# Substitutions in a nanobody designed against Cse60

The nanobody covered a surface made mostly of β-strands on sporulation protein Cse60 from Nitrosocosmicus. Hydrophobic side chains lay there beside charged and polar ones.

Target, possibly one domain of the protein: MNMTRVKIYHNQQLSDLEKNINEFLKKEEVRRLIDVKFIANSQNDVENYAALILYEENMNPDKEDPQIYE

Starting nanobody: QVKLEESGGGLVQAGGSLRLSCAASERTSSIAFMAWFRQAPGAEREFVAVIGRSPDLTYYADSVKGRFTISRDNAKVTVYLQMNNLKREDTAVYFCAVSQGNGIDDRGNGIDYWGQGTQVTVSS

Co-folded model of the target and the binder:
Amino acid sequence: MNMTRVKIYHNQQLSDLEKNINEFLKKEEVRRLIDVKFIANSQNDVENYAALILYEENMNPDKEDPQIYE
Amino acid sequence: QVKLEESGGGLVQAGGSLRLSCAASERTSSIAFMAWFRQAPGAEREFVAVIGRSPDLTYYADSVKGRFTISRDNAKVTVYLQMNNLKREDTAVYFCAVSQGNGIDDRGNGIDYWGQGTQVTVSS
Repeated sequence: MNMTRVKIYHNQQLSDLEKNINEFLKKEEVRRLIDVKFIANSQNDVENYAALILYEENMNPDKEDPQIYE
Repeated sequence: QVKLEESGGGLVQAGGSLRLSCAASERTSSIAFMAWFRQAPGAEREFVAVIGRSPDLTYYADSVKGRFTISRDNAKVTVYLQMNNLKREDTAVYFCAVSQGNGIDDRGNGIDYWGQGTQVTVSS
């Protein structure tokens, strides 16, 4: 069974947001990326960067920590 | 510590509207996400909607998209949920939720504070 899920990140530095997205997409729970929506604006001289990640969840992820028990 | 006070729940006929409000007890710029979840009797808690610091960042569960609108008043540190065209399956306890962290998901991970809940009942 394929579950559609969402993960949302917010950062005030674009490089931090990029790292969060890339690290999330590597997770075993992420079977397939469906879409990413970027939002960027500046309010009161504060930068706001956000990403909404729509993905298909891997319904049978390995319960073990990766690379530790294998 | 942030405390959340929900209001606006109640009994409404199908097709009707309600507006939920949730005010945070402290003014703080650290709240990154404000969200609504709901739980029907005998069911798991389910995601409804989320809004980020930017009012342009919103996301809705498919079951409410087009009918519910989330909004946020940063000056009052208050989140709202406008619920239109209510259906019996919208009957649930609605929980306000806030996150001070960098990320949340639709399972409630990343939520730091939850409200007590407000009952919404949609009759026939």

Residues were numbered sequentially along each chain, without an antibody numbering scheme. CDR3 ran along target R5 to H10, CDR2 reached target V6, I8, I39, N41, A50 and L52, and F33 in CDR1 rested on target I8, Y9 and H10.

All structures and binding effects came from a prediction model's judgment of the interface, and none was measured. Each round made substitutions in the binder and compared the variant with the baseline, the best design up to that point.

## Round 1: S30R

S30 in CDR1 had no steady contact with the target. The predicted effect of S30R was that binding became neither stronger nor weaker, so the baseline stayed. Arginine found no partner either, which probably explained the indifference, although binder V50 now touched target I8.

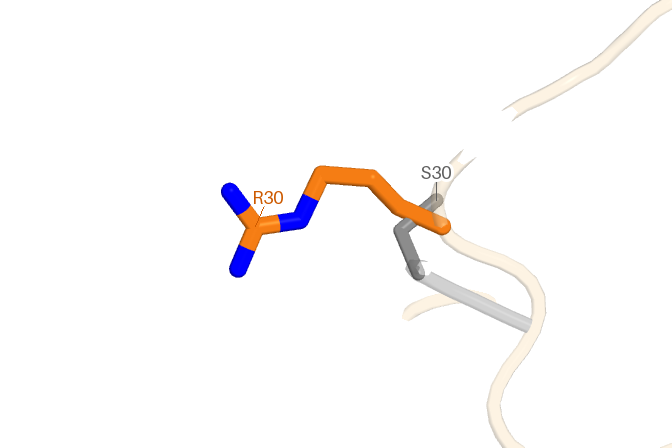
S30R is shown with no target residue close enough to draw, in the close-up colours of gray for the old side chain, orange for the new and blue for the target. These views use one predicted model apiece and draw its polar contacts as dashes; the text follows the consensus of the predictions, so the two can differ.

## Round 2: R53Y, P55S, D106Q

In CDR2, R53 lay against target H10 and P55 grazed target Q43. D106 in CDR3 touched target R5 and V6, with a salt bridge to R5 and a backbone hydrogen bond to V6. For this trio, predicted binding was much lower, and the baseline held. No reliable pose emerged. The lost aspartate charge was a plausible cause, but this round could not separate the substitutions.

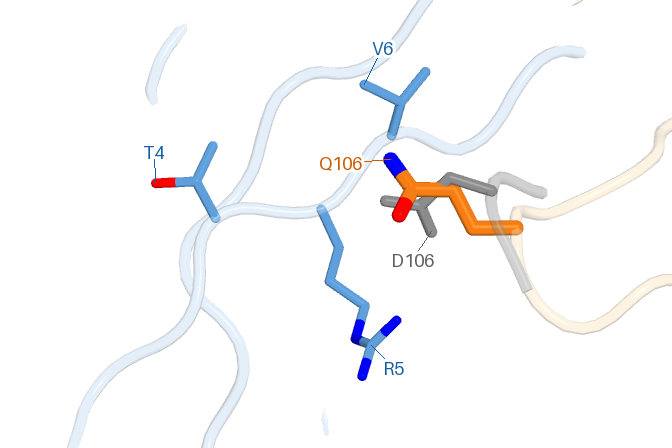
D106Q is shown with target T4, R5 and V6.

## Round 3: D106Q

D106, the salt-bridge partner of target R5, was now changed alone. The computed change in binding was a large decrease, with no dependable pose, and D106 was kept. Glutamine can hydrogen-bond but is neutral and longer, so the site probably needed the charge or the short reach of aspartate.

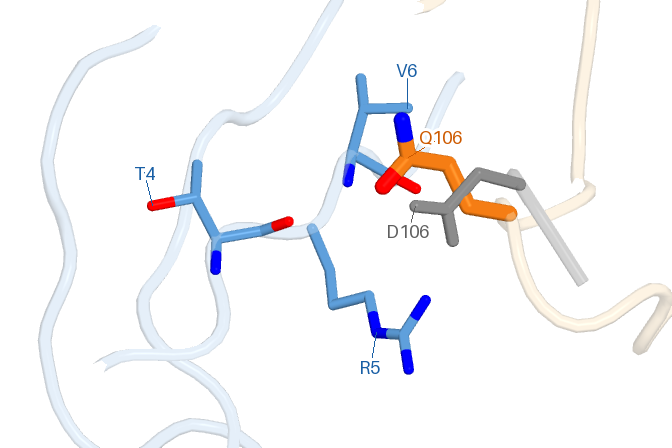
D106Q is shown beside target T4, R5 and V6.

## Round 4: L57M, D106Y

L57 in CDR2 sat on target I8, I39 and A50, and D106 paired with target R5. The predicted effect was much weaker binding, and both substitutions were dropped. The model could not place the binder confidently. Tyrosine, like glutamine, removed the negative charge, which may have been enough without any harm from methionine.

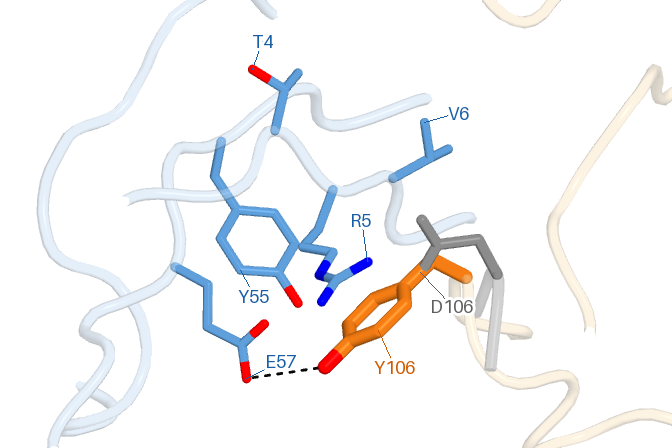
D106Y is shown with target T4, R5, V6, Y55 and E57.

## Round 5: N102S, I104T, R107E

In CDR3, N102 and I104 made backbone hydrogen bonds with target H10 and I8, respectively. R107 lay against the like-charged target R5, but formed salt bridges with target E29 and E57 and a hydrogen bond with target Y55. For these substitutions, modelled binding was far lower, and none was kept. The pose was uncertain. Glutamate at 107 would have faced acidic residues, a likely penalty that was not tested alone.

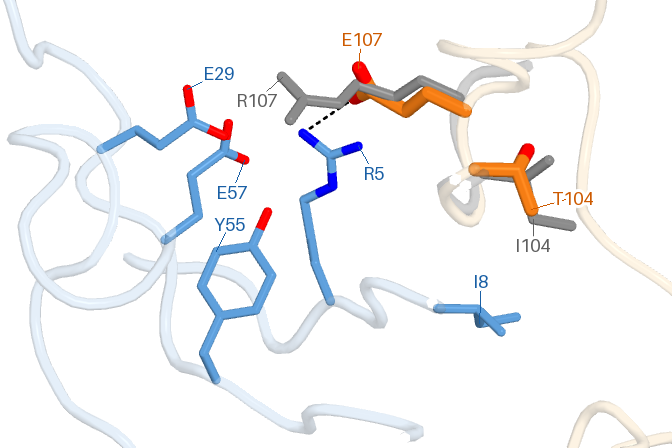
R107E and I104T are shown with target R5, I8, E29, Y55 and E57.

## Round 6: G103K, R107N

G103 in CDR3 only brushed target I8 and Y9, while R107 bridged target E29 and E57. The predicted change in binding was a decrease, leaving the baseline in place. No trustworthy pose was found. Asparagine could not form salt bridges, and lysine may have crowded the space near glycine's backbone, so either could have contributed.

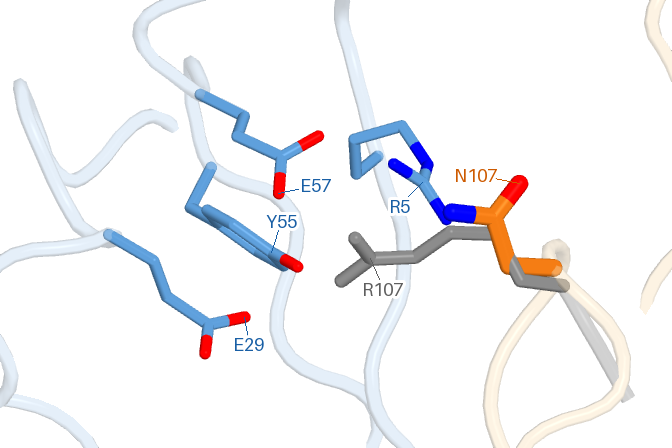
R107N is shown with target R5, E29, Y55 and E57.

## Round 7: Y59Q, N102L

Y59 in CDR2 covered target V6 and L52, and the N102 backbone bonded to target H10. Binding was predicted to become much weaker, and the pair was discarded. The binder had no well-defined placement. Taking an aromatic ring off a hydrophobic patch may have hurt, though leucine's share was unknown.

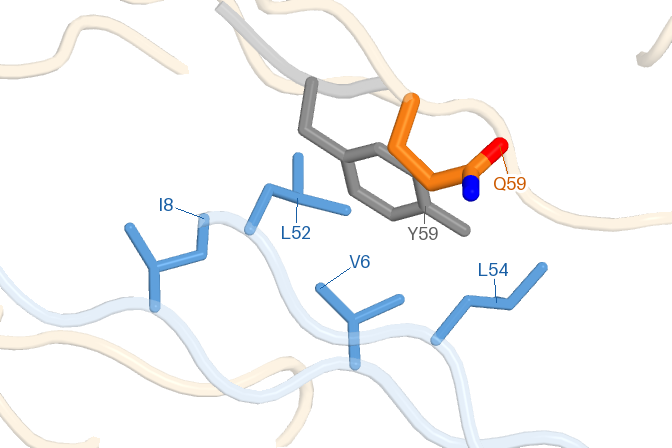
Y59Q is shown with target V6, I8, L52 and L54.

## Round 8: P55T

P55 made only glancing contact with target Q43. For P55T, predicted binding was higher, and this variant became the baseline. T55 and binder S54 both settled against target N48, and binder I104 packed against target I8. Binder R53 left target H10, and binder L57 left target A50. Removing proline's backbone constraint may have let CDR2 sit more comfortably.

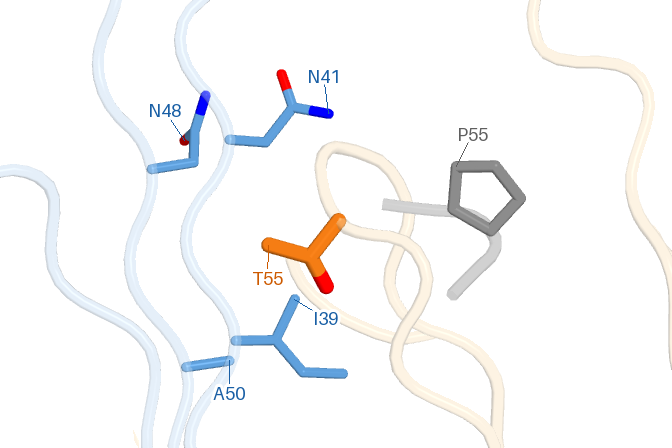
P55T is shown with target I39, N41, N48 and A50, with the old binder laid onto the new pose.

## Round 9: Y59F, N102R

Y59 rested on target V6 and L52, and N102 held its backbone bond to target H10. The computed change in binding was a decrease, so neither substitution stayed. F59 kept tyrosine's contacts and added target L54, while R102 preserved the backbone bond. These contacts did not explain the loss.

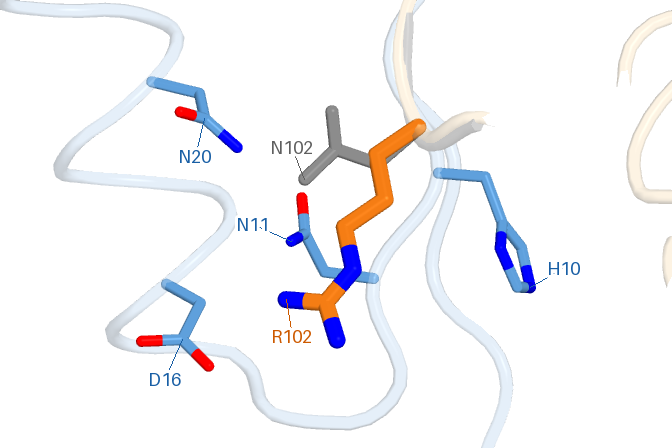
N102R is shown with target H10, N11, D16 and N20.

## Round 10: D56W, D106W

D56 in CDR2 skimmed target I39, and D106 paired with target R5. The predicted effect was far weaker binding, and the baseline was unchanged. W56 only grazed target N41. W106 lay against target R5 and E57, kept the backbone bond to V6 and hydrogen-bonded to Y55. However, the salt bridge was gone, and binder R107 no longer touched R5. As with the other replacements at 106, the missing charge was a likely cause, though both aspartates were lost here.

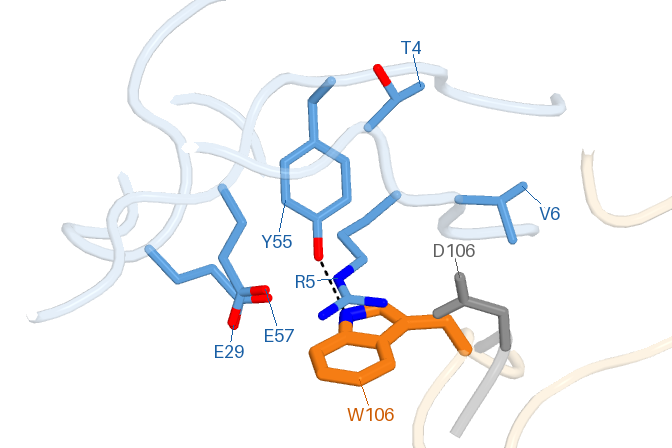
D106W is shown with target T4, R5, V6, E29, Y55 and E57.

## Round 11: S54Q, Y59K

S54 touched target N48, and Y59 covered target V6 and L52. For this pair, modelled binding was lower, and it was set aside. Both new side chains kept those partners, but binder I104 stopped packing against target I8. A charged lysine probably suited the hydrophobic patch less well than a ring, although its effect was not isolated.

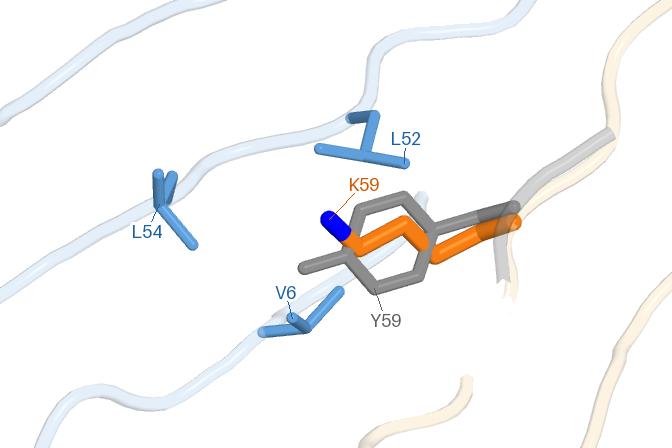
Y59K is shown with target V6, L52 and L54.

## Round 12: T28I, L57I, R107N

T28 in CDR1 had no lasting target contact, and L57 touched target I39. R107 lay against target R5 and formed a salt bridge with target E57. The predicted change in binding was a decrease, and the baseline remained. I28 stayed free, I57 added target A50 and L52, and N107 hydrogen-bonded to target R5. The lost salt bridge may have outweighed the extra packing.

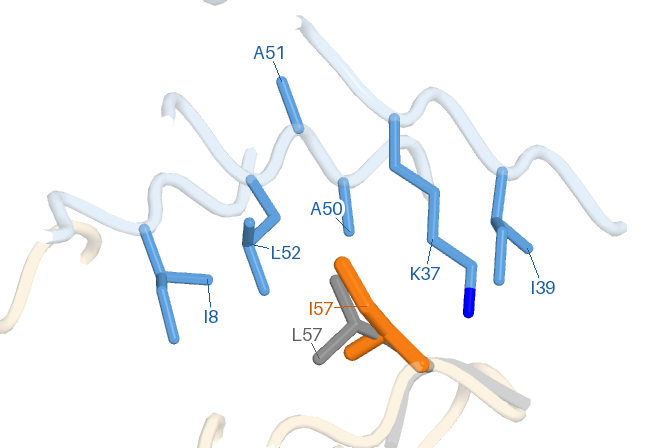
L57I is shown with target I8, K37, I39, A50, A51 and L52.

## Round 13: S54Y

S54 lay against target N48. With S54Y, binding was expected to be about as strong as before, so serine stayed. Tyrosine touched the same residue and gained no others, suggesting room for bulk but little use for it. This also cast more suspicion on Y59K in round 11.

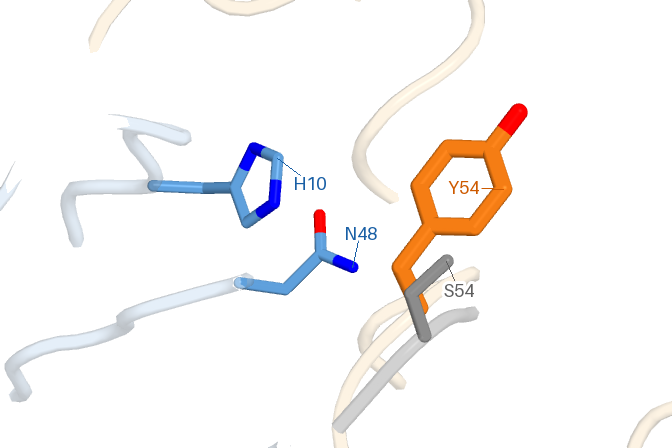
S54Y is shown with target H10 and N48.

## Round 14: L57V, G103A

L57 touched target I39, and G103 barely reached target I8 and Y9. For this pair, predicted binding was higher, and both entered the baseline. V57 contacted target I39 and L52, and A103 packed against target Y9. Binder S54 gained a backbone hydrogen bond to target N41, and binder Y59 reached target L54. The shorter valine may have let CDR2 draw closer while alanine's methyl filled a gap, but neither was tested alone.

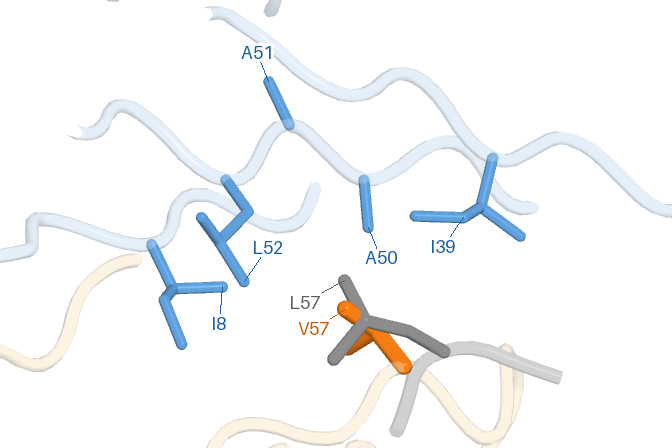
L57V is shown with target I8, I39, A50, A51 and L52.

## Round 15: D105R

D105 in CDR3 lay against target K7. The computed change in binding was a large decrease, and aspartate was retained. The variant had no credible pose. Although D105 had shown no salt bridge, it probably complemented the nearby lysine, which arginine would repel.

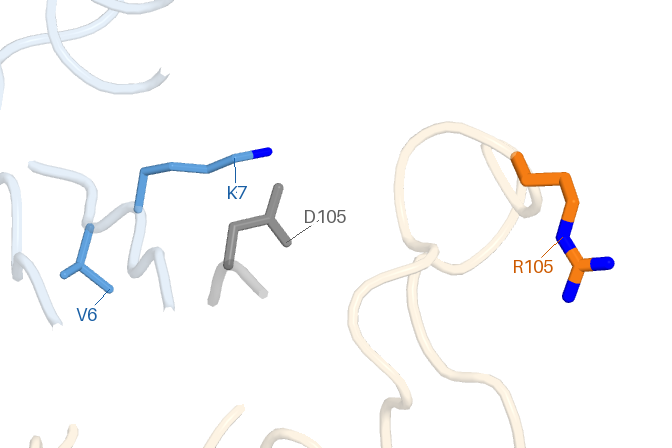
D105R is shown with target V6 and K7, with the variant laid onto the earlier design's pose.

## Round 16: S30R

S30 still had no steady target contact in the current baseline. S30R was predicted to make binding neither stronger nor weaker and was not adopted. Arginine again found no partner, consistent with a position outside the interface.

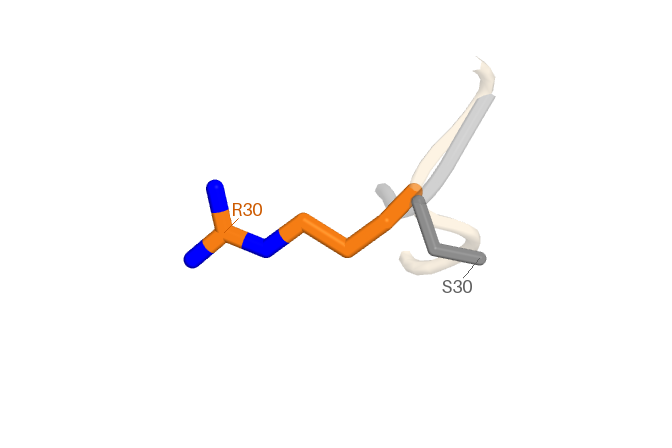
S30R is shown with no target residue near enough to draw.

## Round 17: Y59F, D105N

Y59 covered target V6, L52 and L54, and D105 touched target K7. For these substitutions, modelled binding was much lower, and the baseline stood. F59 kept the same partners, but N105 only brushed target R5, V6 and K7, and binder T55 lost target A50. Together with D105R, this suggested that charge mattered at 105. Y59F had now appeared in two unfavorable pairs, so the missing hydroxyl could also have contributed.

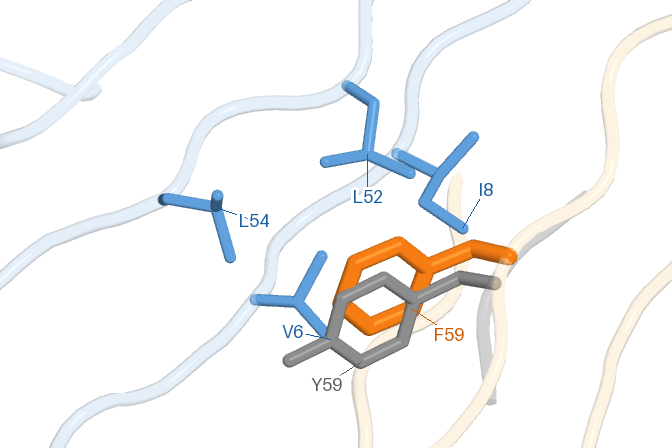
Y59F is shown with target V6, I8, L52 and L54.

## Round 18: A32T, Q100R, I104V

A32 in CDR1 grazed target H10, and Q100 in CDR3 had no steady target contact. I104 packed against target I8 and bonded to its backbone. The predicted change in binding was an increase, and all three were kept. T32 still only grazed H10, R100 found no partner, and V104 kept the backbone bond but lost the packing. The contacts offered no explanation for the gain.

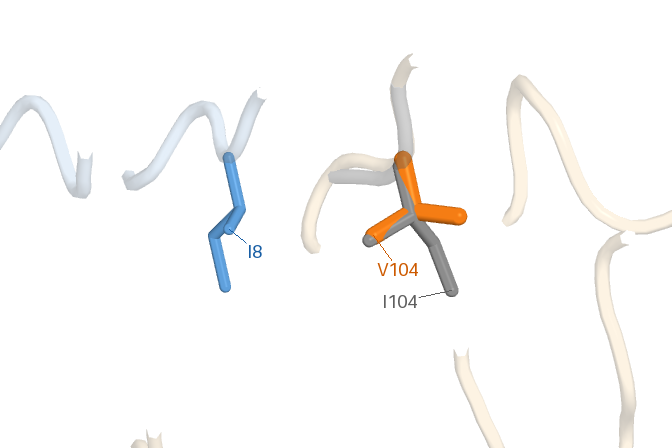
I104V is shown with target I8.

## The final design

The round 18 variant was the best overall, carrying A32T, P55T, L57V, Q100R, G103A and I104V. Its interface was modelled with confidence, and its predicted binding was far stronger than that of the starting design.

Final nanobody: QVKLEESGGGLVQAGGSLRLSCAASERTSSITFMAWFRQAPGAEREFVAVIGRSTDVTYYADSVKGRFTISRDNAKVTVYLQMNNLKREDTAVYFCAVSRGNAVDDRGNGIDYWGQGTQVTVSS

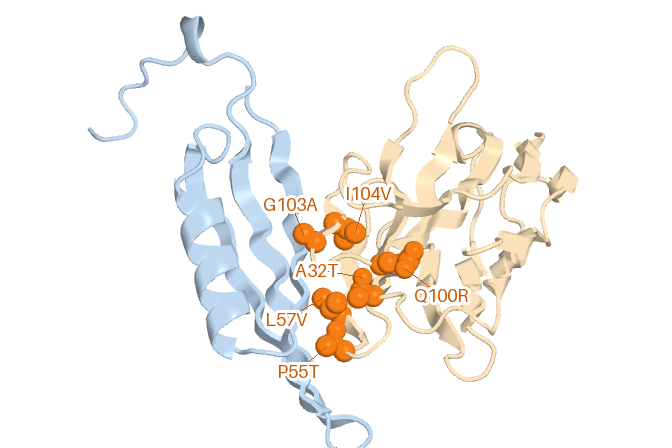
The final complex is shown with the target in pale blue, the binder in pale orange and the side chains that differ from the start as orange spheres.

## What the predictions favored

The predictions favored a CDR3 that paired along the target's strand, with backbone bonds from binder N102 and V104 to target H10 and I8. They also favored matched charges: binder D105 beside target K7, D106 against target R5, and R107 reaching target E29, E57 and Y55. The evidence was clearest at 105 and 106, where single substitutions caused large predicted losses.

On the hydrophobic surface, the preferred design used compact side chains, with binder V57 on target I39, A50 and L52 and binder A103 on target Y9. Binder Y59 covered target V6, L52 and L54, although its replacements were only tried in pairs. Binder F33 lay over target I8 to H10 and was never varied. Threonine was favored over proline at binder position 55, near target N48 and A50.

The changes to avoid, by these predictions, were neutralizing or reversing the charges at binder positions 105 to 107 and, less certainly, replacing Y59. Larger side chains at binder positions 30 and 54 brought no predicted benefit, and extra contacts did not make up for a lost salt bridge.